Editing a minibinder against HypA

The target is the hydrogenase maturation nickel metallochaperone HypA from Actinomycetes.

Target sequence: MTQDYQDGNALAGPLAELFTVDVTAATGRCVSCGHTGRVADLRVYAQAPGWVARCPGCEHVMLRLVRSPDAAWLDLQGTLSLRVPLPPA

Starting binder sequence: SKRRMMSLLRRVREFLELPRDSEGFKEKARALLEEAKRIMEDEEASDREEMFAFFAINFFDKADTVSESKYRYRRRFLMDFVESDERRLRAQ

All structures and binding effects here are computed predictions, not experimental findings.

Step 1 is E50->K, a change predicted to hurt binding. The binder's E50, on helix 3, rests against target W73, while the lysine variant cannot be placed reliably on the target. The charge reversal may be responsible, but there are no new contacts to check that against. The starting design remains the running best.

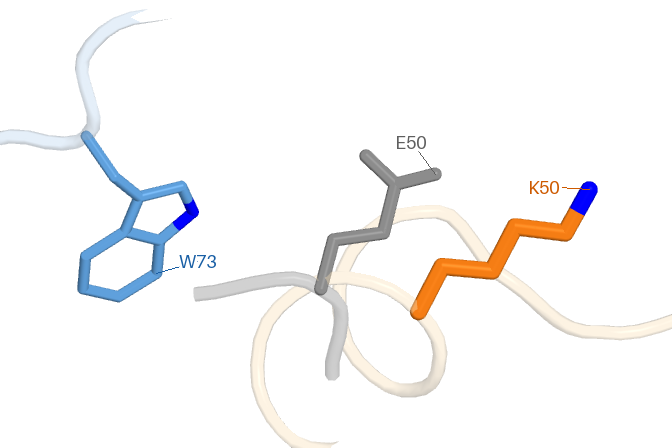
E50->K beside target W73, with the old side chain in gray, the new one in orange and the target in blue. Only one of the repeated predictions is pictured each time, with dashes for its possible hydrogen bonds; the discussion ignores those that don't recur across predictions.

Step 2 is R48->Y + F81->L, and the predicted strength of binding shrinks. Beforehand, binder R48 forms a salt bridge with target D75 close to target R64, and binder F81, on helix 4, covers target V52, R64 and V66. The variant has no dependable bound structure, and this step alone cannot separate the edits. The pair is dropped.

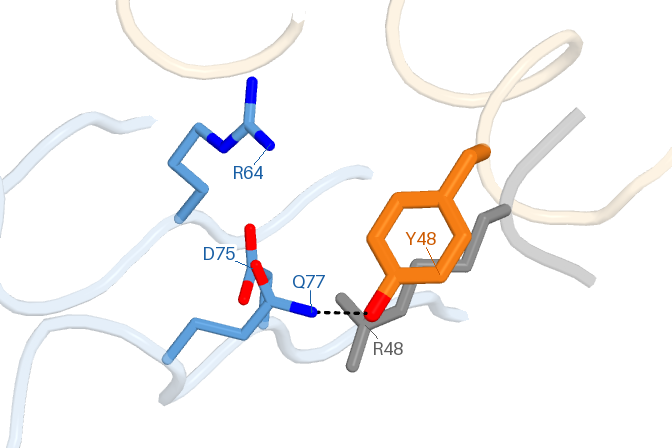
R48->Y with target R64, D75 and Q77.

Step 3, D64->A, is probably a neutral change, going by the prediction. This binder loop position makes no lasting target contact with either side chain, so losing the charge plausibly matters little. D64 stays.

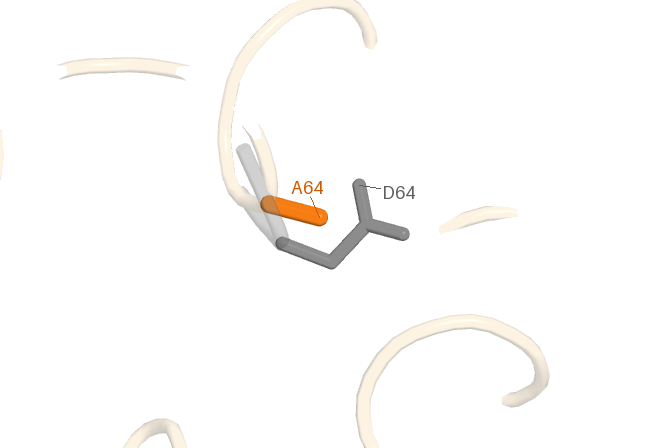
D64->A, with no target residue near enough to show.

Step 4 is R48->Y alone, and the binder is now expected to bind the target more readily. Tyrosine gives up the salt bridge but lies against target D75 and hydrogen bonds to it and to target Q77. It also removes a positive charge beside target R64, which may relieve repulsion. The edit is carried forward, and it points to F81->L as the liability in step 2, perhaps because leucine covers less surface.

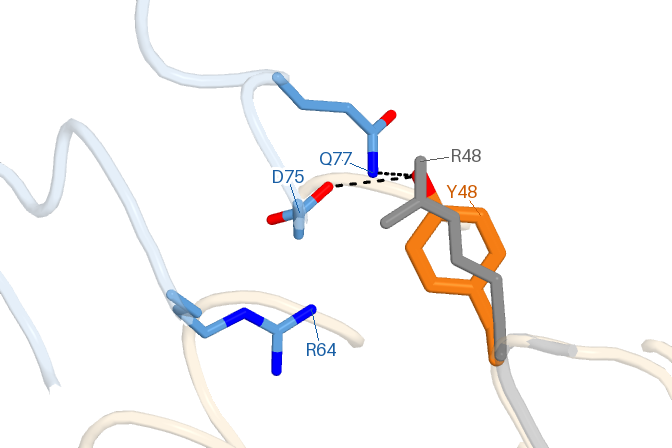
R48->Y alone, next to target R64, D75 and Q77.

Step 5, N58->Q + R76->A, leaves predicted binding on par with the running best. On helix 3, glutamine leans on target P49 as asparagine does. On helix 4, alanine only grazes target Q3, where arginine makes fuller contact. Binder Y48 also settles against target Q77. These small shifts seem to add up to little, and neither edit is kept.

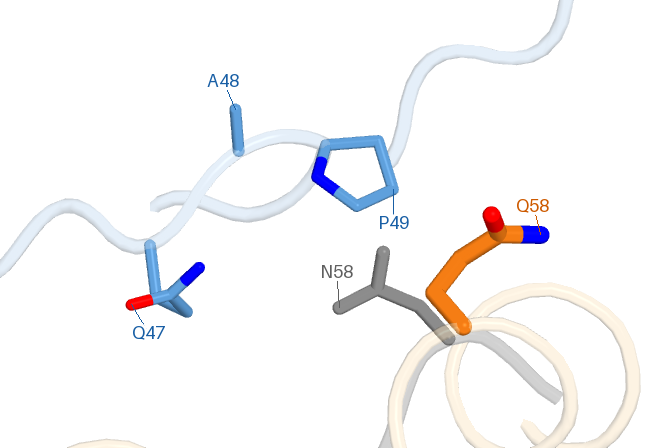
N58->Q with target Q47, A48 and P49.

Step 6 introduces D80->Q + R88->H into helix 4, which greatly raises predicted affinity. Binder Q80 replaces a salt bridge to target R54 with a hydrogen bond and adds contact with target Y45 and V52. Binder H88 keeps the contact with target Q77, adds a hydrogen bond to it, and removes another arginine from beside target R64.

Elsewhere, binder M40, Y48 and M51 gain packing against target W73, Q77 and L65 respectively, while binder D47 loses a backbone hydrogen bond to target W73. Closer packing and less repulsion could both contribute, so neither edit gets sole credit. Both are carried forward.

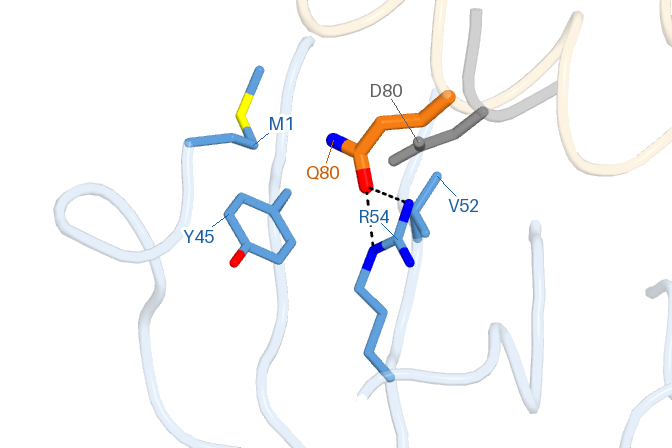
D80->Q with target M1, Y45, V52 and R54.

Step 7 is F55->M on helix 3, and the change helps modelled binding. Phenylalanine touches target Q47, P49, G50 and V66. Methionine keeps all but Q47, and binder M51 lets go of target L65. The contacts alone don't explain the gain, though a flexible side chain may fit here more comfortably than a rigid ring. M55 joins the running best.

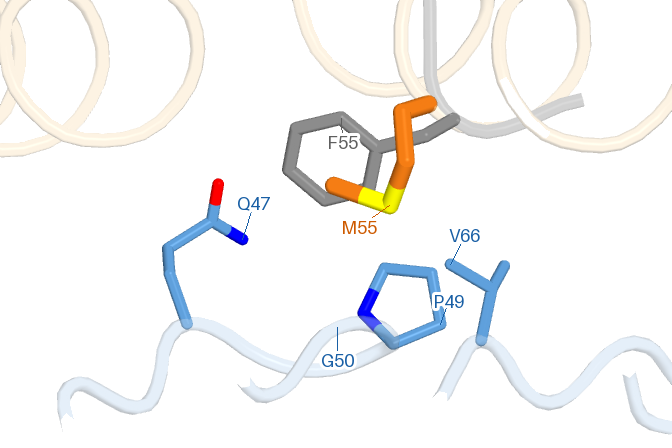
F55->M with target Q47, P49, G50 and V66.

Step 8 is Y73->T on helix 4, and the computed strength of binding persists. Tyrosine hydrogen bonds to the backbone of target A46 and lies along target A46 and Q47, whereas threonine just brushes target Q3 and Q47. The tyrosine's contacts appear dispensable, but the edit is not adopted.

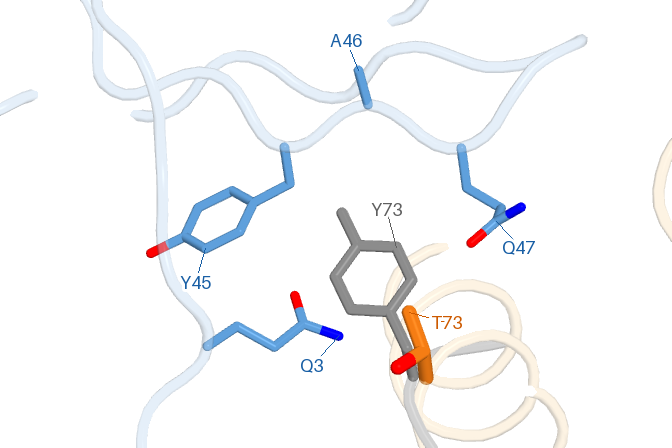
Y73->T with target Q3, Y45, A46 and Q47.

Step 9, N58->G, is predicted to be roughly neutral. Binder N58 now hydrogen bonds to target Q47 and touches target P49. Glycine holds neither contact, while binder Y73 picks up target D4. Together with step 5, this suggests position 58 contributes little. N58 stays.

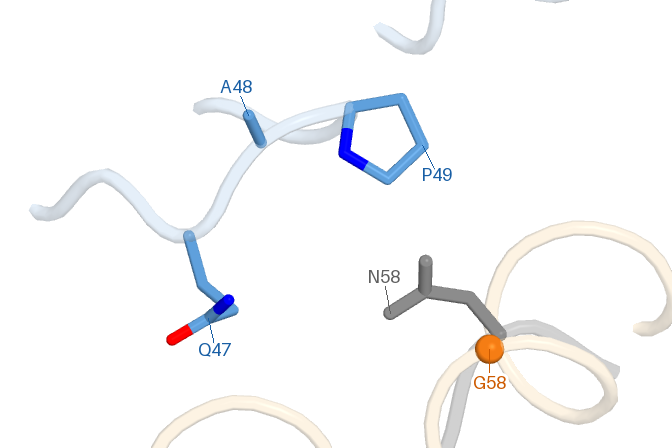
N58->G with target Q47, A48 and P49.

Step 10 is M55->F + Q80->D, and the binder is expected to bind far less readily. Binder F55 reaches target P49 and G50 but misses V66, which binder F54 also loses. Binder D80 regains its salt bridge to target R54 at the expense of target Y45 and V52, and binder D47 recovers its backbone bond to target W73. Step 7 already favors methionine, and the lost packing at position 80 may add to the damage. Both reversions are dropped.

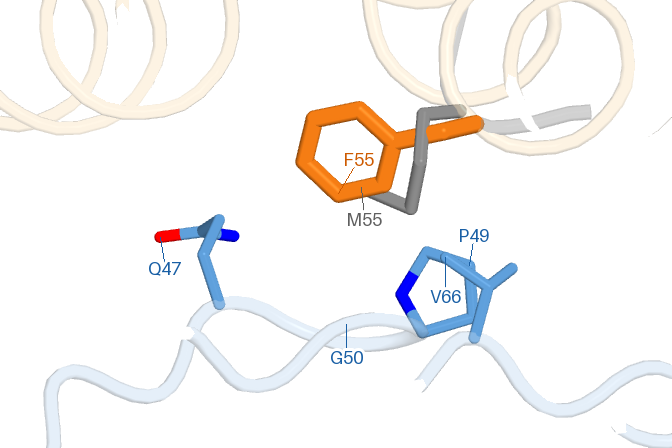
M55->F with target Q47, P49, G50 and V66.

Step 11, D85->G, makes the binder far inferior to the running best in predicted binding. Binder D85, on helix 4, forms a salt bridge with target R64, and the glycine variant finds no convincing placement. Losing that charge partner is a likely cause, although glycine could also loosen the helix. D85 is retained.

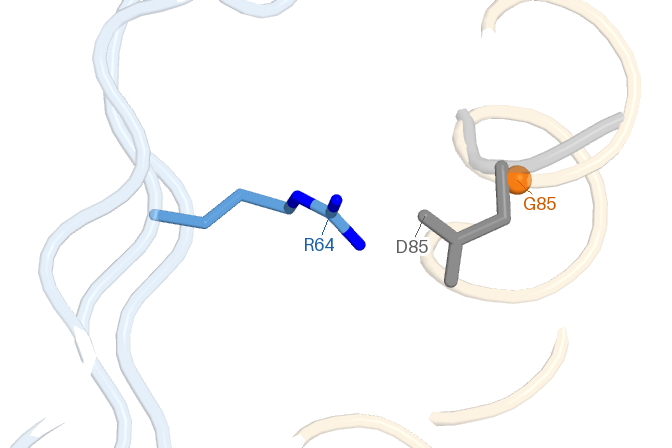
D85->G with target R64, the variant overlaid on the earlier design's pose.

Step 12 introduces M51->V into helix 3, which lowers predicted affinity. Methionine spans target R64, V66, W73 and D75, while valine reaches only V66 and W73. Binder Y48 and E50 also lose their packing against target Q77 and W73 respectively. A short, branched side chain seems unable to bridge these strands as fully, so M51 stays.

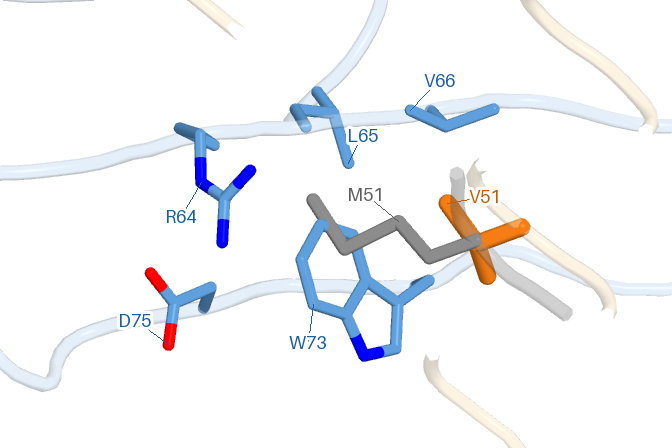
M51->V with target R64, L65, V66, W73 and D75.

Step 13 is K70->E, a change computed to be neutral for binding. Neither side chain at this helix 4 position engages the target consistently, which probably explains why reversing the charge is tolerated. The edit is not kept.

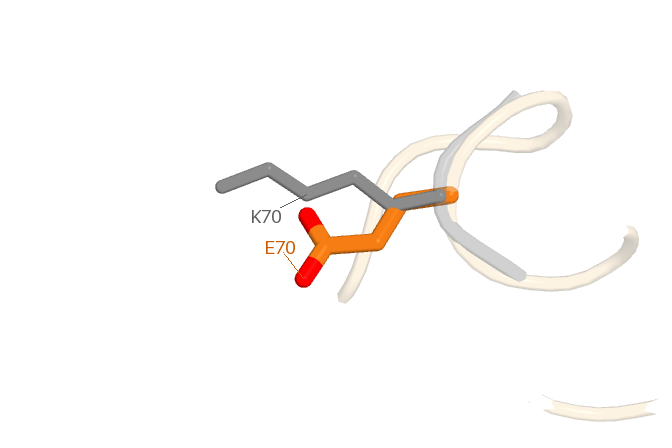
K70->E, with no target residue close enough to draw.

Step 14 is Y48->I + R87->K, and the predicted strength of binding holds. Isoleucine lacks the tyrosine's hydrogen bonds and only skims target R64, D75 and Q77, while lysine loses the arginine's contact with target H60. Binder M51 also parts from target R64, and binder H88 loses its hydrogen bond to target Q77. This hints that the gain in step 4 owes more to removing arginine than to adding hydrogen bonds, though the paired edit leaves some doubt. Neither is adopted.

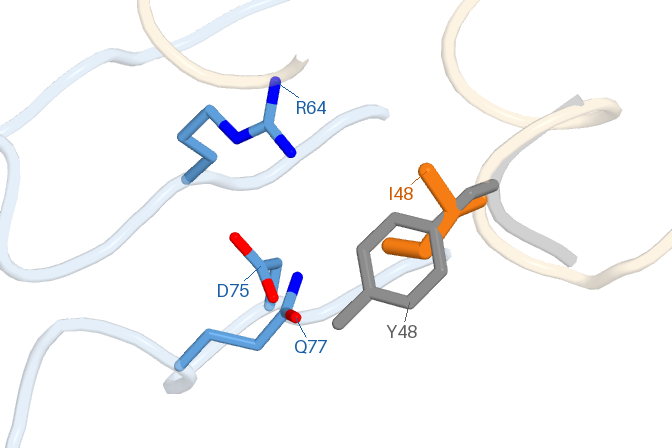
Y48->I with target R64, D75 and Q77.

Step 15, R76->G, comes out as probably neutral in the prediction. Binder R76 lies against T2 and Q3 in the target's N-terminal loop, and glycine makes only glancing contact with target M1 and Q3. That tail seems to offer little grip. R76 stays.

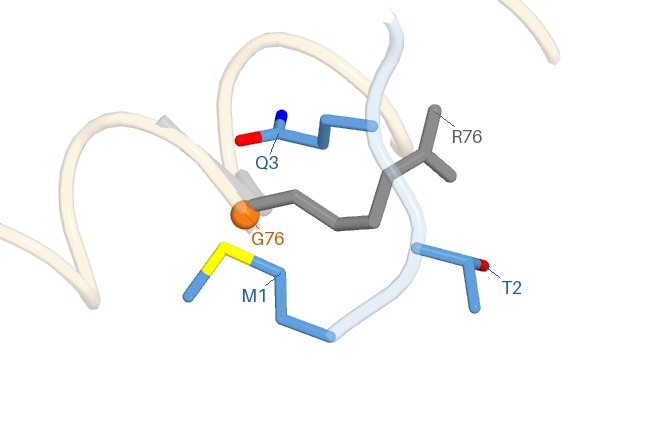
R76->G with target M1, T2 and Q3.

Step 16 is R74->M + Q80->D, and the binder is modelled to bind less readily. On helix 4, methionine touches target Q47 just as arginine does. Aspartate again forms the salt bridge with target R54 and gives up target Y45 and V52. That echo of step 10 makes position 80 the likelier cause, although it is not isolated. Both edits are dropped.

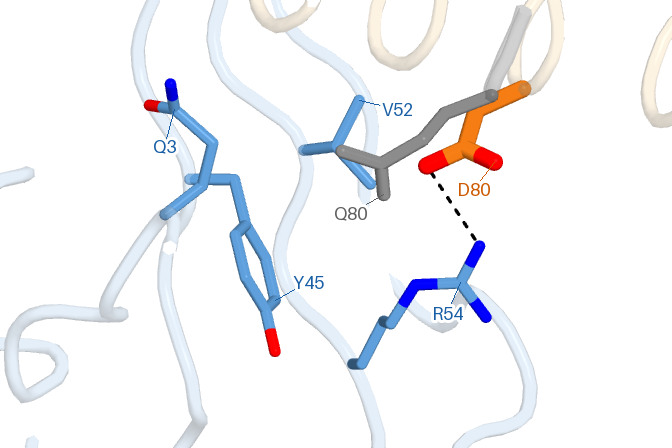
Q80->D with target Q3, Y45, V52 and R54.

Step 17, R76->S, puts expected binding level with the running best. Serine loses target T2 but touches and hydrogen bonds to target Q3. As with alanine and glycine, the side chain here appears to matter little, and the edit is not kept.

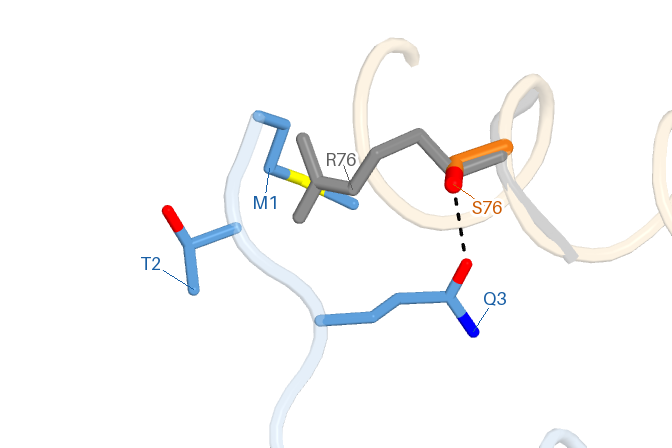
R76->S with target M1, T2 and Q3.

Step 18 introduces F77->R into helix 4, which lowers computed affinity. Phenylalanine nestles among target Y45, A46, Q47, G50, W51 and V52. Arginine still lies against target Y45 and Q47, hydrogen bonds to the target backbone at D4 and A46, and forms a salt bridge with that D4. Binder F81 gains target G50, while binder Q80 loses target V52. The polar links apparently cannot replace the ring's broad packing, so F77 stays.

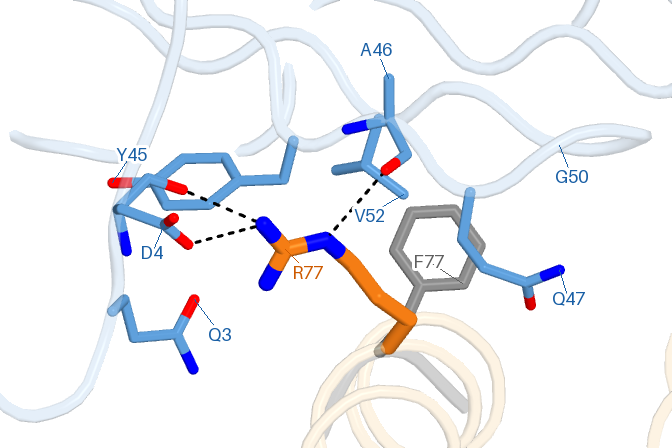
F77->R with target Q3, D4, Y45, A46, Q47, G50 and V52.

The best design overall comes from step 7. It carries R48->Y + F55->M + D80->Q + R88->H and is predicted to bind far better than the start.

Final binder sequence: SKRRMMSLLRRVREFLELPRDSEGFKEKARALLEEAKRIMEDEEASDYEEMFAFMAINFFDKADTVSESKYRYRRRFLMQFVESDERHLRAQ

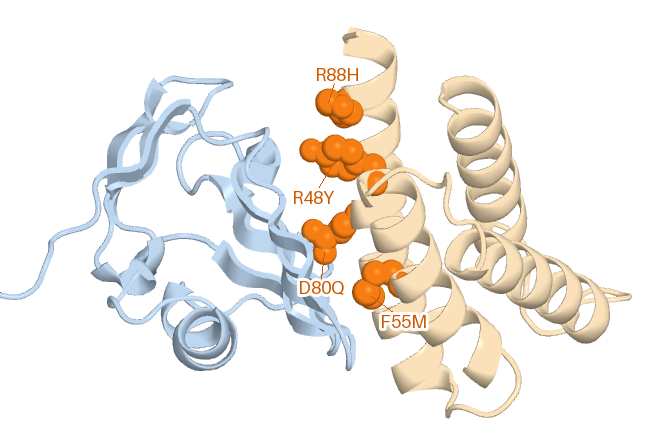
The final complex, with the target in pale blue, the binder in pale orange and the side chains that differ from the start as orange spheres.

For HypA, the predictions favor broad nonpolar contact between binder helices 3 and 4 and the target's strands. On the binder, that means long, flexible methionines at 51 and 55 and aromatic rings at 77 and 81. Glutamine at binder position 80 looks preferable to aspartate, since it reaches target Y45 and V52 while still bonding to R54, though that evidence comes only from paired edits.

Around target R64, the predictions favor an acidic partner at binder position 85 and an uncharged residue at 48, with histidine in place of arginine at 88 possibly helping too. Binder positions 58, 64, 70, 73 and 76 tolerate the replacements tried. The things to avoid on the binder are positive charge beside target R64, lysine at 50, glycine at 85, smaller side chains at 51 or 81, and trading the ring at 77 for polar contacts.